The target is alkaline shock protein 23 from Bacillales.

Target sequence: MEQGSHKGLVNISDRVISAIIGYAVMDTPGIAGMSGSTVTGNLAKRLGGKISKKGLSVEVTEEDVAIHLQIIVNYGYAIQEVCKSVQQNVRSAVENMLGLTLGVVNIRVEKLVLP

Starting minibinder sequence: PLRSLIVRVPKEFAREAREADDVDFTFTINGERITLHHDGSNVPPEDDEDEGVGEVPFRYESENATLEDLEQAMRLFFGPDVEVEVRLQ

Modelled complex:
């Protein structure tokens, strides 16, 4: 075996993965926060290969990564634009920084907050 | 059970909606919880040409939402300055 670019992406800790995705979400204009509810918390208990934290659920399969987000948006922003920007930022983070293949990014907008 | 509606918006906003992945959003409007599902793959491609208006399908779930409640939800989705017209299916 010639080498090894060890450090395989498979060995990235759950905390690093969730932090990178969380930063991508929070770096998006219009995002006020991620929800305190873990809508997929019960599902995470039943699924292997899954990362769950406040407003973020990441399911890693052999083929791709599925991401579920629950976010809070600032009032005055179009939800369509915010969600598109979040999906773009998260796709960049997953594919470019983590080296994983992104499958789907499902977004649930939990609420809007007034400025 | 999920129901369906069509939102009529200026064509550029329908084109944007067609490019998006799945988005769920939930609001409480006048005490009514409304959950809306959007999937860009359901937006018909024929509406991206010479028409000034595009049609964006949504699935939704609520107990008692009125048309006005749904219109308010769509203005939050598309933006406050966007002219929307909701038609129930």
């Amino acid at each position: 075996m010639e080498q090894g670019s060890h450090k395989g992406l498979v060995n990235i800790s759950d905390r690093v993965i969730s932090a990178i995705i969380g930063y991508a979400v929070m770096d998006t204009p219009g995002i006020a926060g991620m929800s305190g509810s873990t809508v997929t918390g019960n599902l995470a208990k039943r699924l292997g290969g899954k990362i769950s934290k406040k407003g973020l659920s990441v399911e890693v399969t052999e083929e791709d990564v599925a991401i579920h987000l629950q976010i809070i948006v600032n009032y005055g922003y179009a939800i369509q634009e915010v969600c598109k920007s979040v999906q773009q930022n998260v796709r960049s983070a997953v594919e470019n920084m983590l080296g994983l293949t992104l499958g789907v990014v499902n977004i649930r907008v939990e609420k809007l907050v007034l400025p | 059970p999920l129901r369906s509606l069509i939102v009529r918006v200026p064509k550029e906003f329908a084109r944007e909606a067609r490019e998006a992945d799945d988005v769920d959003f939930t609001f409480t409007i006048n005490g009514e919880r409304i959950t809306l599902h959007h999937d860009g793959s359901n937006v018909p491609p024929e509406d991206d040409e010479d028409e000034g208006v595009g049609e964006v399908p949504f699935r939704y779930e609520s107990e008692n939402a009125t048309l006005e409640d749904l219109e308010q939800a769509m203005r939050l989705f598309f933006g406050p300055d966007v002219e929307v017209e909701v038609r129930l299916q």

However believable, the structures and binding effects described here are computed, not measured.

## F77T

The first mutant, F77T, puts threonine in the binder's second helix. The starting design has no reliable placement on the target, so no contacts can be assigned to F77. The mutant underperforms in silico, and the starting design remains the incumbent, the best so far. The mutant's placement is also uncertain, so contacts cannot explain the difference.

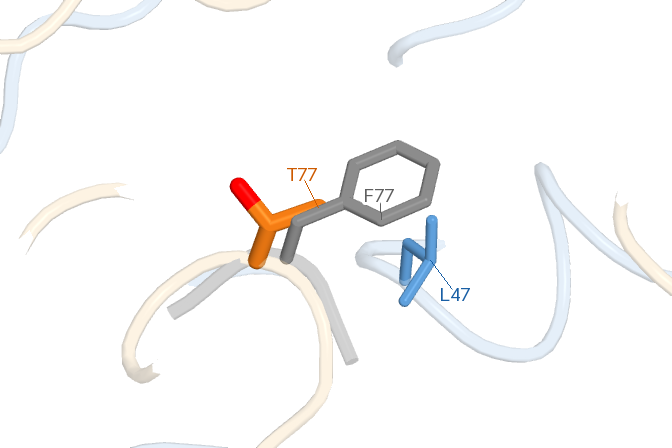
F77T near target L47, with the old binder laid onto the new pose, the old side chain gray, the new one orange and the target residue blue. These views use one predicted model apiece and draw its polar contacts as dashes; some don't hold up in repeat predictions, and the text doesn't count them.

## F13K

F13K exchanges a phenylalanine in the binder's first helix, likewise without assignable contacts, for lysine. Predicted affinity increases greatly, and this mutant becomes the incumbent. The binder now has a defined pose in which K13 forms a salt bridge with target E81 and its backbone hydrogen bonds to target Q80. A positive side chain probably suits this polar, acidic patch better than an aromatic ring.

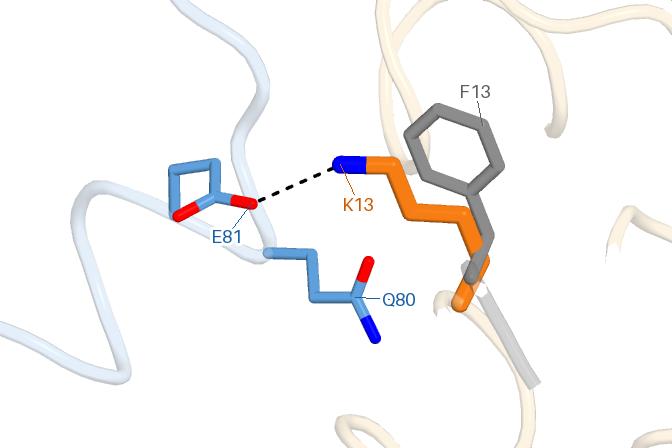
F13K beside target Q80 and E81.

## F77I

With K13 carried forward, F77I replaces a binder residue that now rests against target I79 and Q80 and shares backbone hydrogen bonds with both. The mutant underperforms the incumbent in silico by a wide margin. It can no longer be placed reliably. Hydrophobicity alone seems insufficient: isoleucine lacks the ring's broad face, and its branching may disturb the helix end.

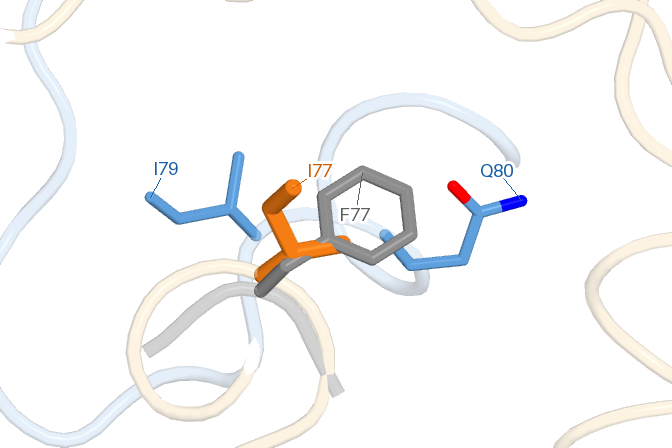
F77I with target I79 and Q80.

## K13H

K13H substitutes histidine for the binder lysine that pairs with target E81 and bonds through its backbone to Q80. A large decrease in predicted affinity follows. H13 only grazes target Q80, and binder D22 stops packing against target N106, although binder T26 gains a hydrogen bond to target R108. Shorter and mostly neutral, histidine is probably unable to stand in for lysine in the salt bridge.

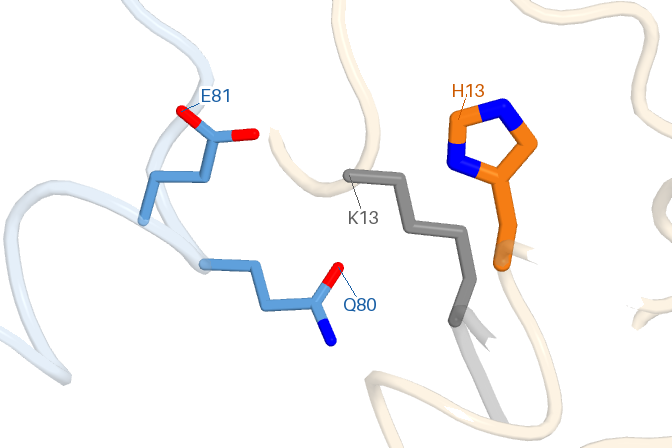
K13H next to target Q80 and E81.

## A20H

Binder A20, a loop residue in faint contact with target Q87, is enlarged in A20H. Predicted affinity decreases sharply. H20 lies against target Q80, C83 and K84 and hydrogen bonds to Q87 and the Q80 backbone. Meanwhile, binder D21 loses its backbone hydrogen bond to target Q87, and binder F25 comes away from target I79. The ring may win its contacts by displacing more useful ones.

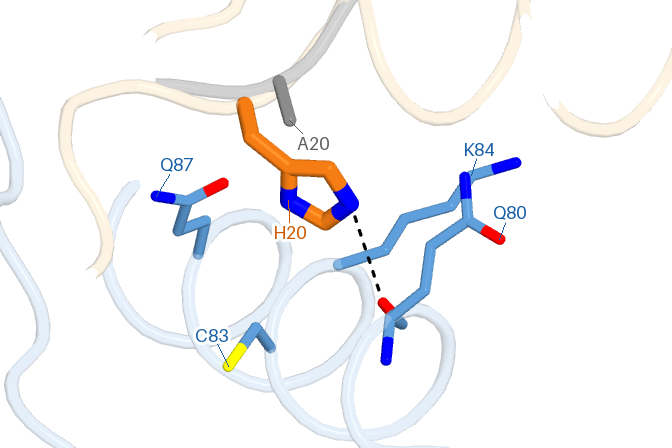
A20H among target Q80, C83, K84 and Q87.

## D24K

D24K reverses a charge in the binder's second strand, where aspartate pairs with the backbone of target I107 and V109 and leans on R108. In silico, the mutant underperforms badly. K24 keeps the I107 bond and touches target N106, but loses the V109 bond and brings positive charge near R108. Binder D22 loses its N106 packing, while binder E19 gains a salt bridge with target K84. Repulsion from R108 plausibly loosens the strand pairing.

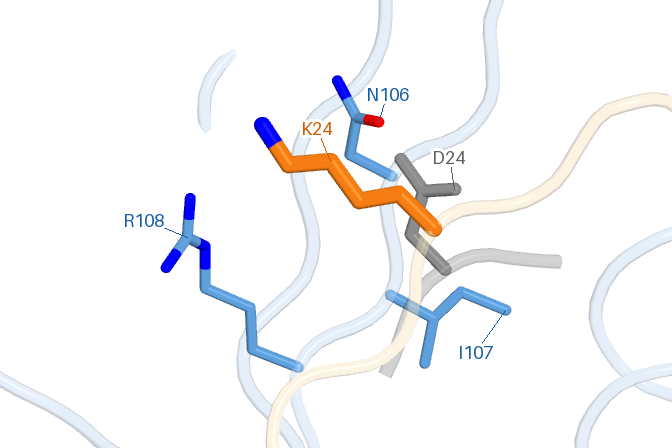
D24K with target N106, I107 and R108, the old binder laid onto the new pose.

## G79F

The replacement G79F adds a ring to the loop after the binder's second helix, where glycine just brushes target A78. Predicted affinity decreases steeply. No dependable bound arrangement remains. Glycine allows backbone angles that are difficult for other residues, so phenylalanine may distort this turn or simply be too bulky for it.

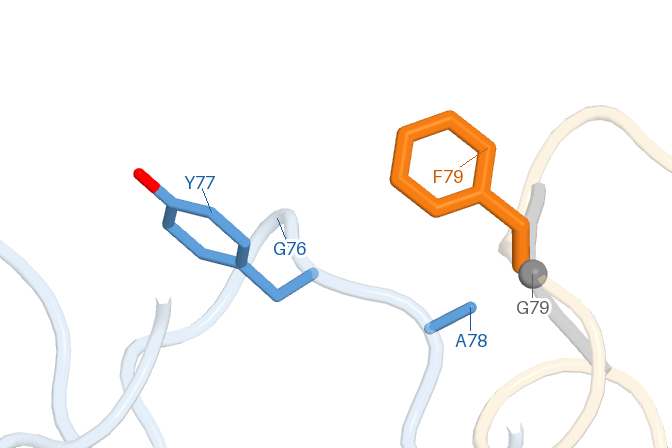
Binder G79F near target G76, Y77 and A78.

## A17L

A17L lengthens a side chain in the binder's first helix that scarcely reaches target Q80. This mutant underperforms the incumbent in silico. Leucine does settle against Q80, but packing is lost between binder D22 and target N106 and between binder F25 and target I79. As with A20H, extra bulk near Q80 appears to compromise the fit elsewhere.

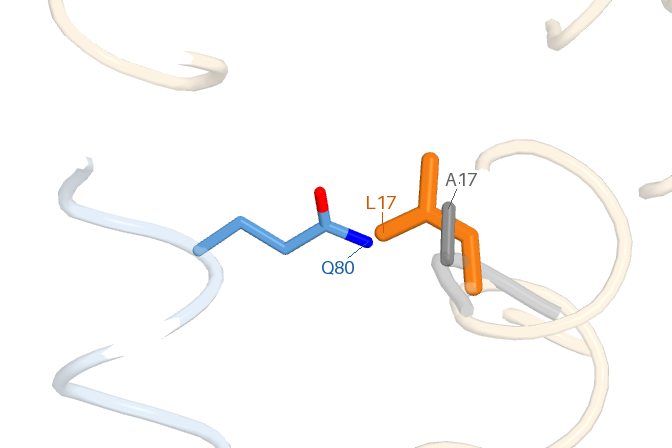
A17L beside target Q80.

## F77S

F77S puts a small, polar serine in place of the binder ring that covers target I79 and Q80, at a position also bonded to their backbone. The result is a large decrease in predicted affinity. The binding mode becomes uncertain, as it does with isoleucine. The ring's packing probably helps hold the end of the second helix where those hydrogen bonds can form.

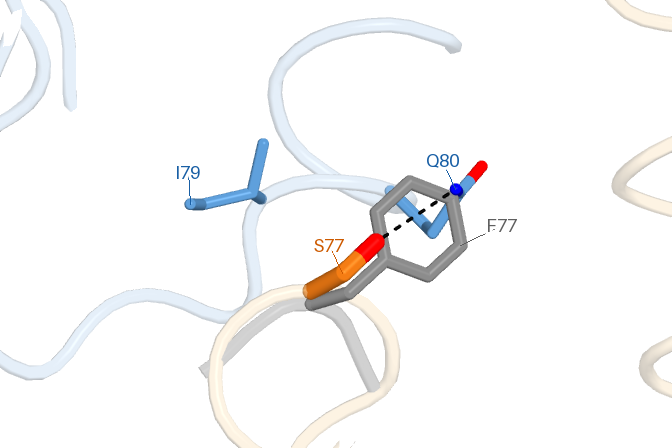
F77S alongside target I79 and Q80.

## A17K

A17K introduces lysine at the binder's first-helix alanine, which lightly touches target Q80. The mutant underperforms heavily in silico. K17 finds no lasting partner on the target, binder K13 loses its salt bridge with target E81, and binder D22 loses both its packing against target N106 and its backbone bond to I107. The long side chain may unsettle the helix's position, with repulsion from nearby K13 perhaps contributing.

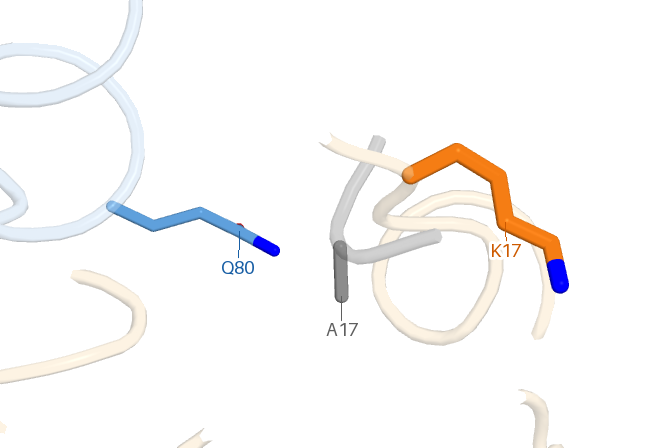
A17K with target Q80.

## L76G

L76G removes a side chain from the binder's second helix. The leucine nestles against target Y75 and L112, and its backbone hydrogen bonds to that of target I79. Predicted affinity decreases greatly, and the mutant has no trustworthy pose. Glycine offers neither hydrophobic bulk for these target loop residues nor much support for a helix, and either shortcoming could account for the loss.

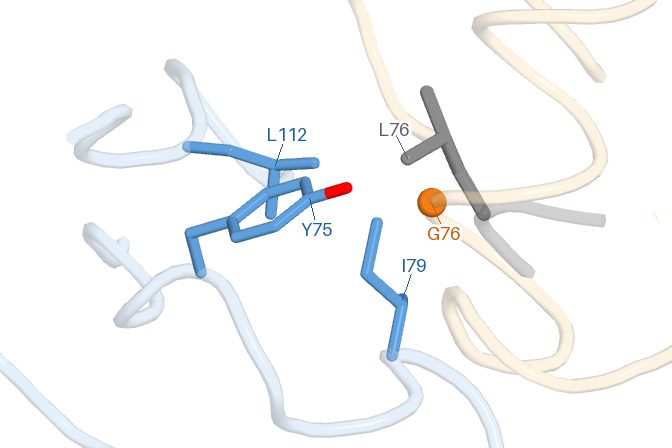
L76G with target Y75, I79 and L112.

## E16P

E16P replaces a glutamate in the binder's first helix that sits close to the similarly charged target E81. In silico, this mutant underperforms by a long way. P16 makes no stable target contact. Binder F25 gains packing against target C83, but binder D21 loses hydrogen bonds to target Q87 and V105, and binder D22 no longer rests on target N106. Proline probably distorts the helix and following loop, outweighing any relief from repulsion.

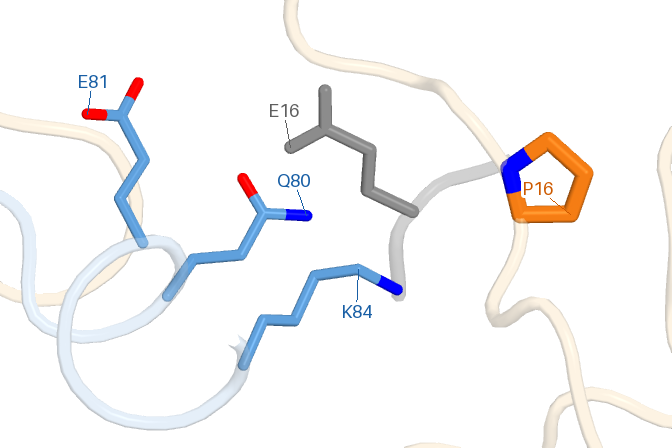
E16P near target Q80, E81 and K84.

## F25V

In the binder's second strand, F25V shrinks a side chain lying against target I79 and V109. Predicted affinity increases, and the new incumbent carries both F13K and F25V. Valine touches the same target residues, so the contacts alone do not explain the gain. Its preference for strand conformations may help, or its smaller size may let the surfaces meet more comfortably.

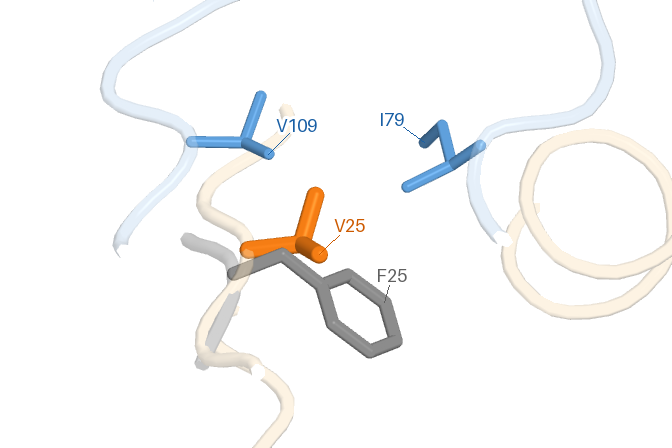
F25V against target I79 and V109.

## F78M

F78M gives the binder's second helix a methionine where phenylalanine presses against target Q80. The mutant strongly underperforms the new incumbent in silico. M78 makes only glancing contact with target A78 and Q80. A flexible, narrower side chain probably supplies less of a packing surface than the rigid ring.

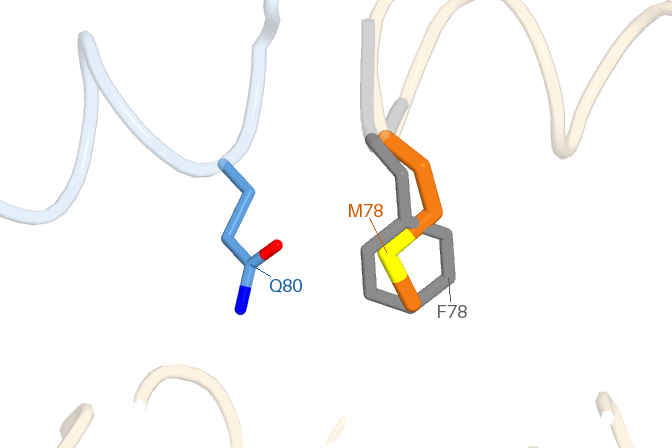
Binder F78M beside target A78 and Q80.

## F77D

F77D places a negative charge at the binder position that packs against, and shares backbone bonds with, target I79 and Q80. Predicted affinity decreases by a large amount. D77 retains the backbone bonds and Q80 packing and adds a hydrogen bond to Q80, which binder H38 now also touches. Packing against I79 disappears, however, as do binder K13's bond to Q80 and binder D21's packing against target V104 and bond to V105. Added polar contact seems a poor substitute for aromatic cover over I79.

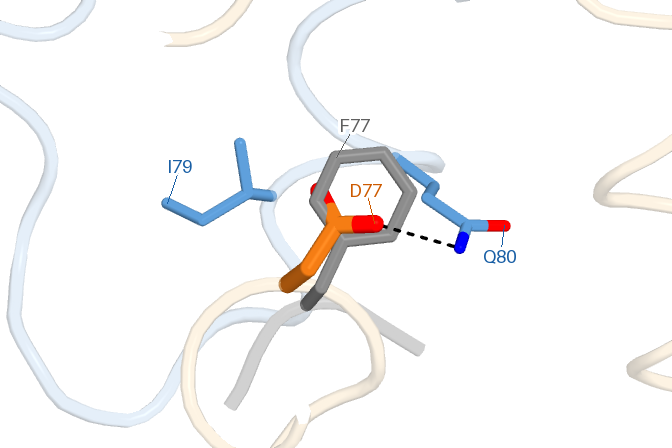
F77D next to target I79 and Q80.

## A17K with V25 present

A17K is now made in the incumbent containing V25, where binder A17 still only skims target Q80. Once more the mutant underperforms severely in silico. Lysine has no persistent target contact, while binder D21 and D22 lose their packing against target V104 and N106, respectively. The similar result in both backgrounds suggests that a long side chain here disturbs the neighbouring binder loop.

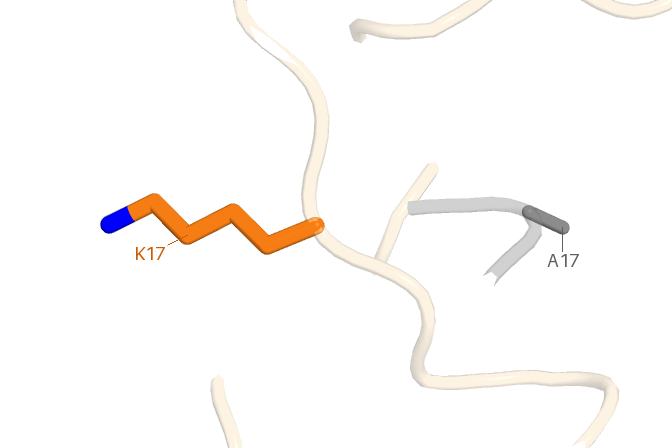
A17K, with the old binder laid onto the new pose and no target residue close enough to draw.

## T26V

T26V swaps a hydroxyl for a methyl group in the binder's second strand, where threonine pairs with the backbone of target V109. The mutant outperforms the incumbent in silico and takes its place, adding T26V to F13K and F25V. V26 preserves the pairing and gains packing against target E110, although binder R33 now lies near the like charge of target R108. Valine probably maintains the strand's shape while fitting against the nonpolar stem of E110.

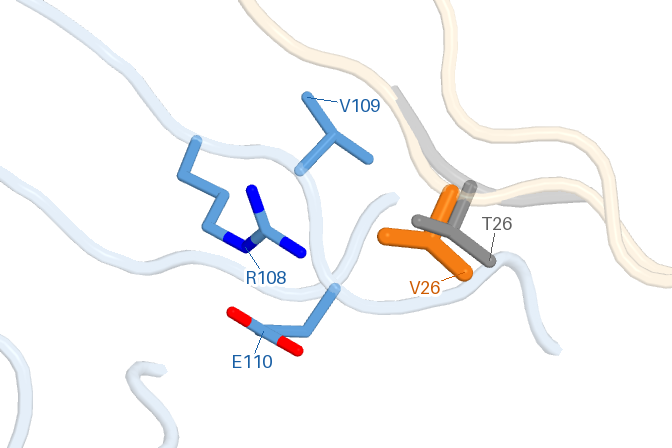
T26V with target R108, V109 and E110.

## D22L

D22L replaces a binder loop aspartate that rests on target N106 and uses its backbone to hydrogen bond with N106 and I107. Predicted affinity is essentially unchanged, and the incumbent keeps D22. Leucine reproduces all of these contacts, suggesting that backbone position and some side-chain packing matter more here than charge.

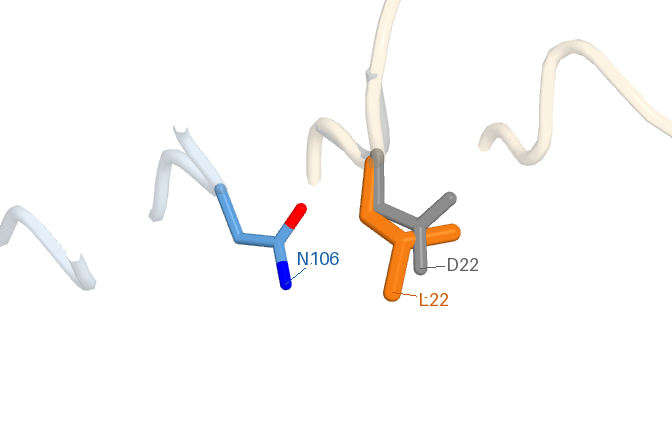
D22L beside target N106.

## What the predictions favor

The best design overall carries F13K, F25V and T26V. It far outperforms the starting design in silico and has a confidently modelled interface.

Final sequence: PLRSLIVRVPKEKAREAREADDVDVVFTINGERITLHHDGSNVPPEDDEDEGVGEVPFRYESENATLEDLEQAMRLFFGPDVEVEVRLQ

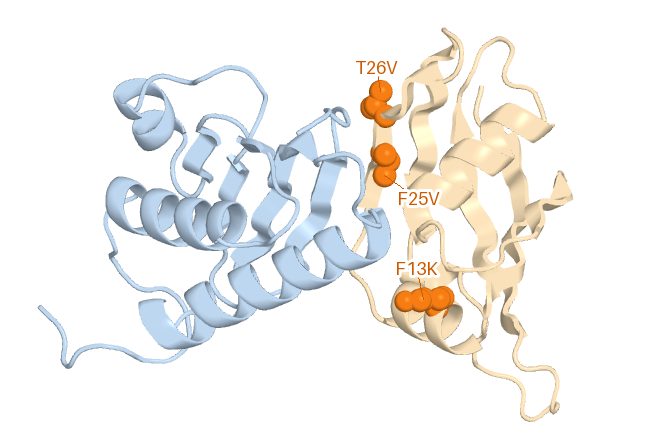
The whole final complex, with the target pale blue, the binder pale orange and side chains that differ from the start shown as orange spheres.

The predictions favor a binder that pairs a strand with the target's strand at I107 and V109, using the backbone of binder positions 22, 24 and 26. Aspartate suits position 24, where it forms a salt bridge with target R108 in the final model. Valine is preferred to phenylalanine at 25 and to threonine at 26, while 22 accepts aspartate or leucine. Binder D21 forms a salt bridge with target R91, and binder V23 and F27 meet target C83 and I79, respectively, though alternatives at these positions are untested.

Around target I79 and Q80, the models favor large hydrophobic side chains on the binder's second helix: leucine at 76, reaching target Y75 and L112, and phenylalanine at 77 and 78. The first helix does best with lysine at 13, opposite target E81, and binder positions 17 and 20 are best left as alanine.

The predictions argue against positive charge at binder position 24, proline at 16, loss of the ring at 77 or 78, and stripping the side chain from 76. They also disfavor added bulk at binder positions 17, 20 and 79, even where a larger residue makes new contacts of its own.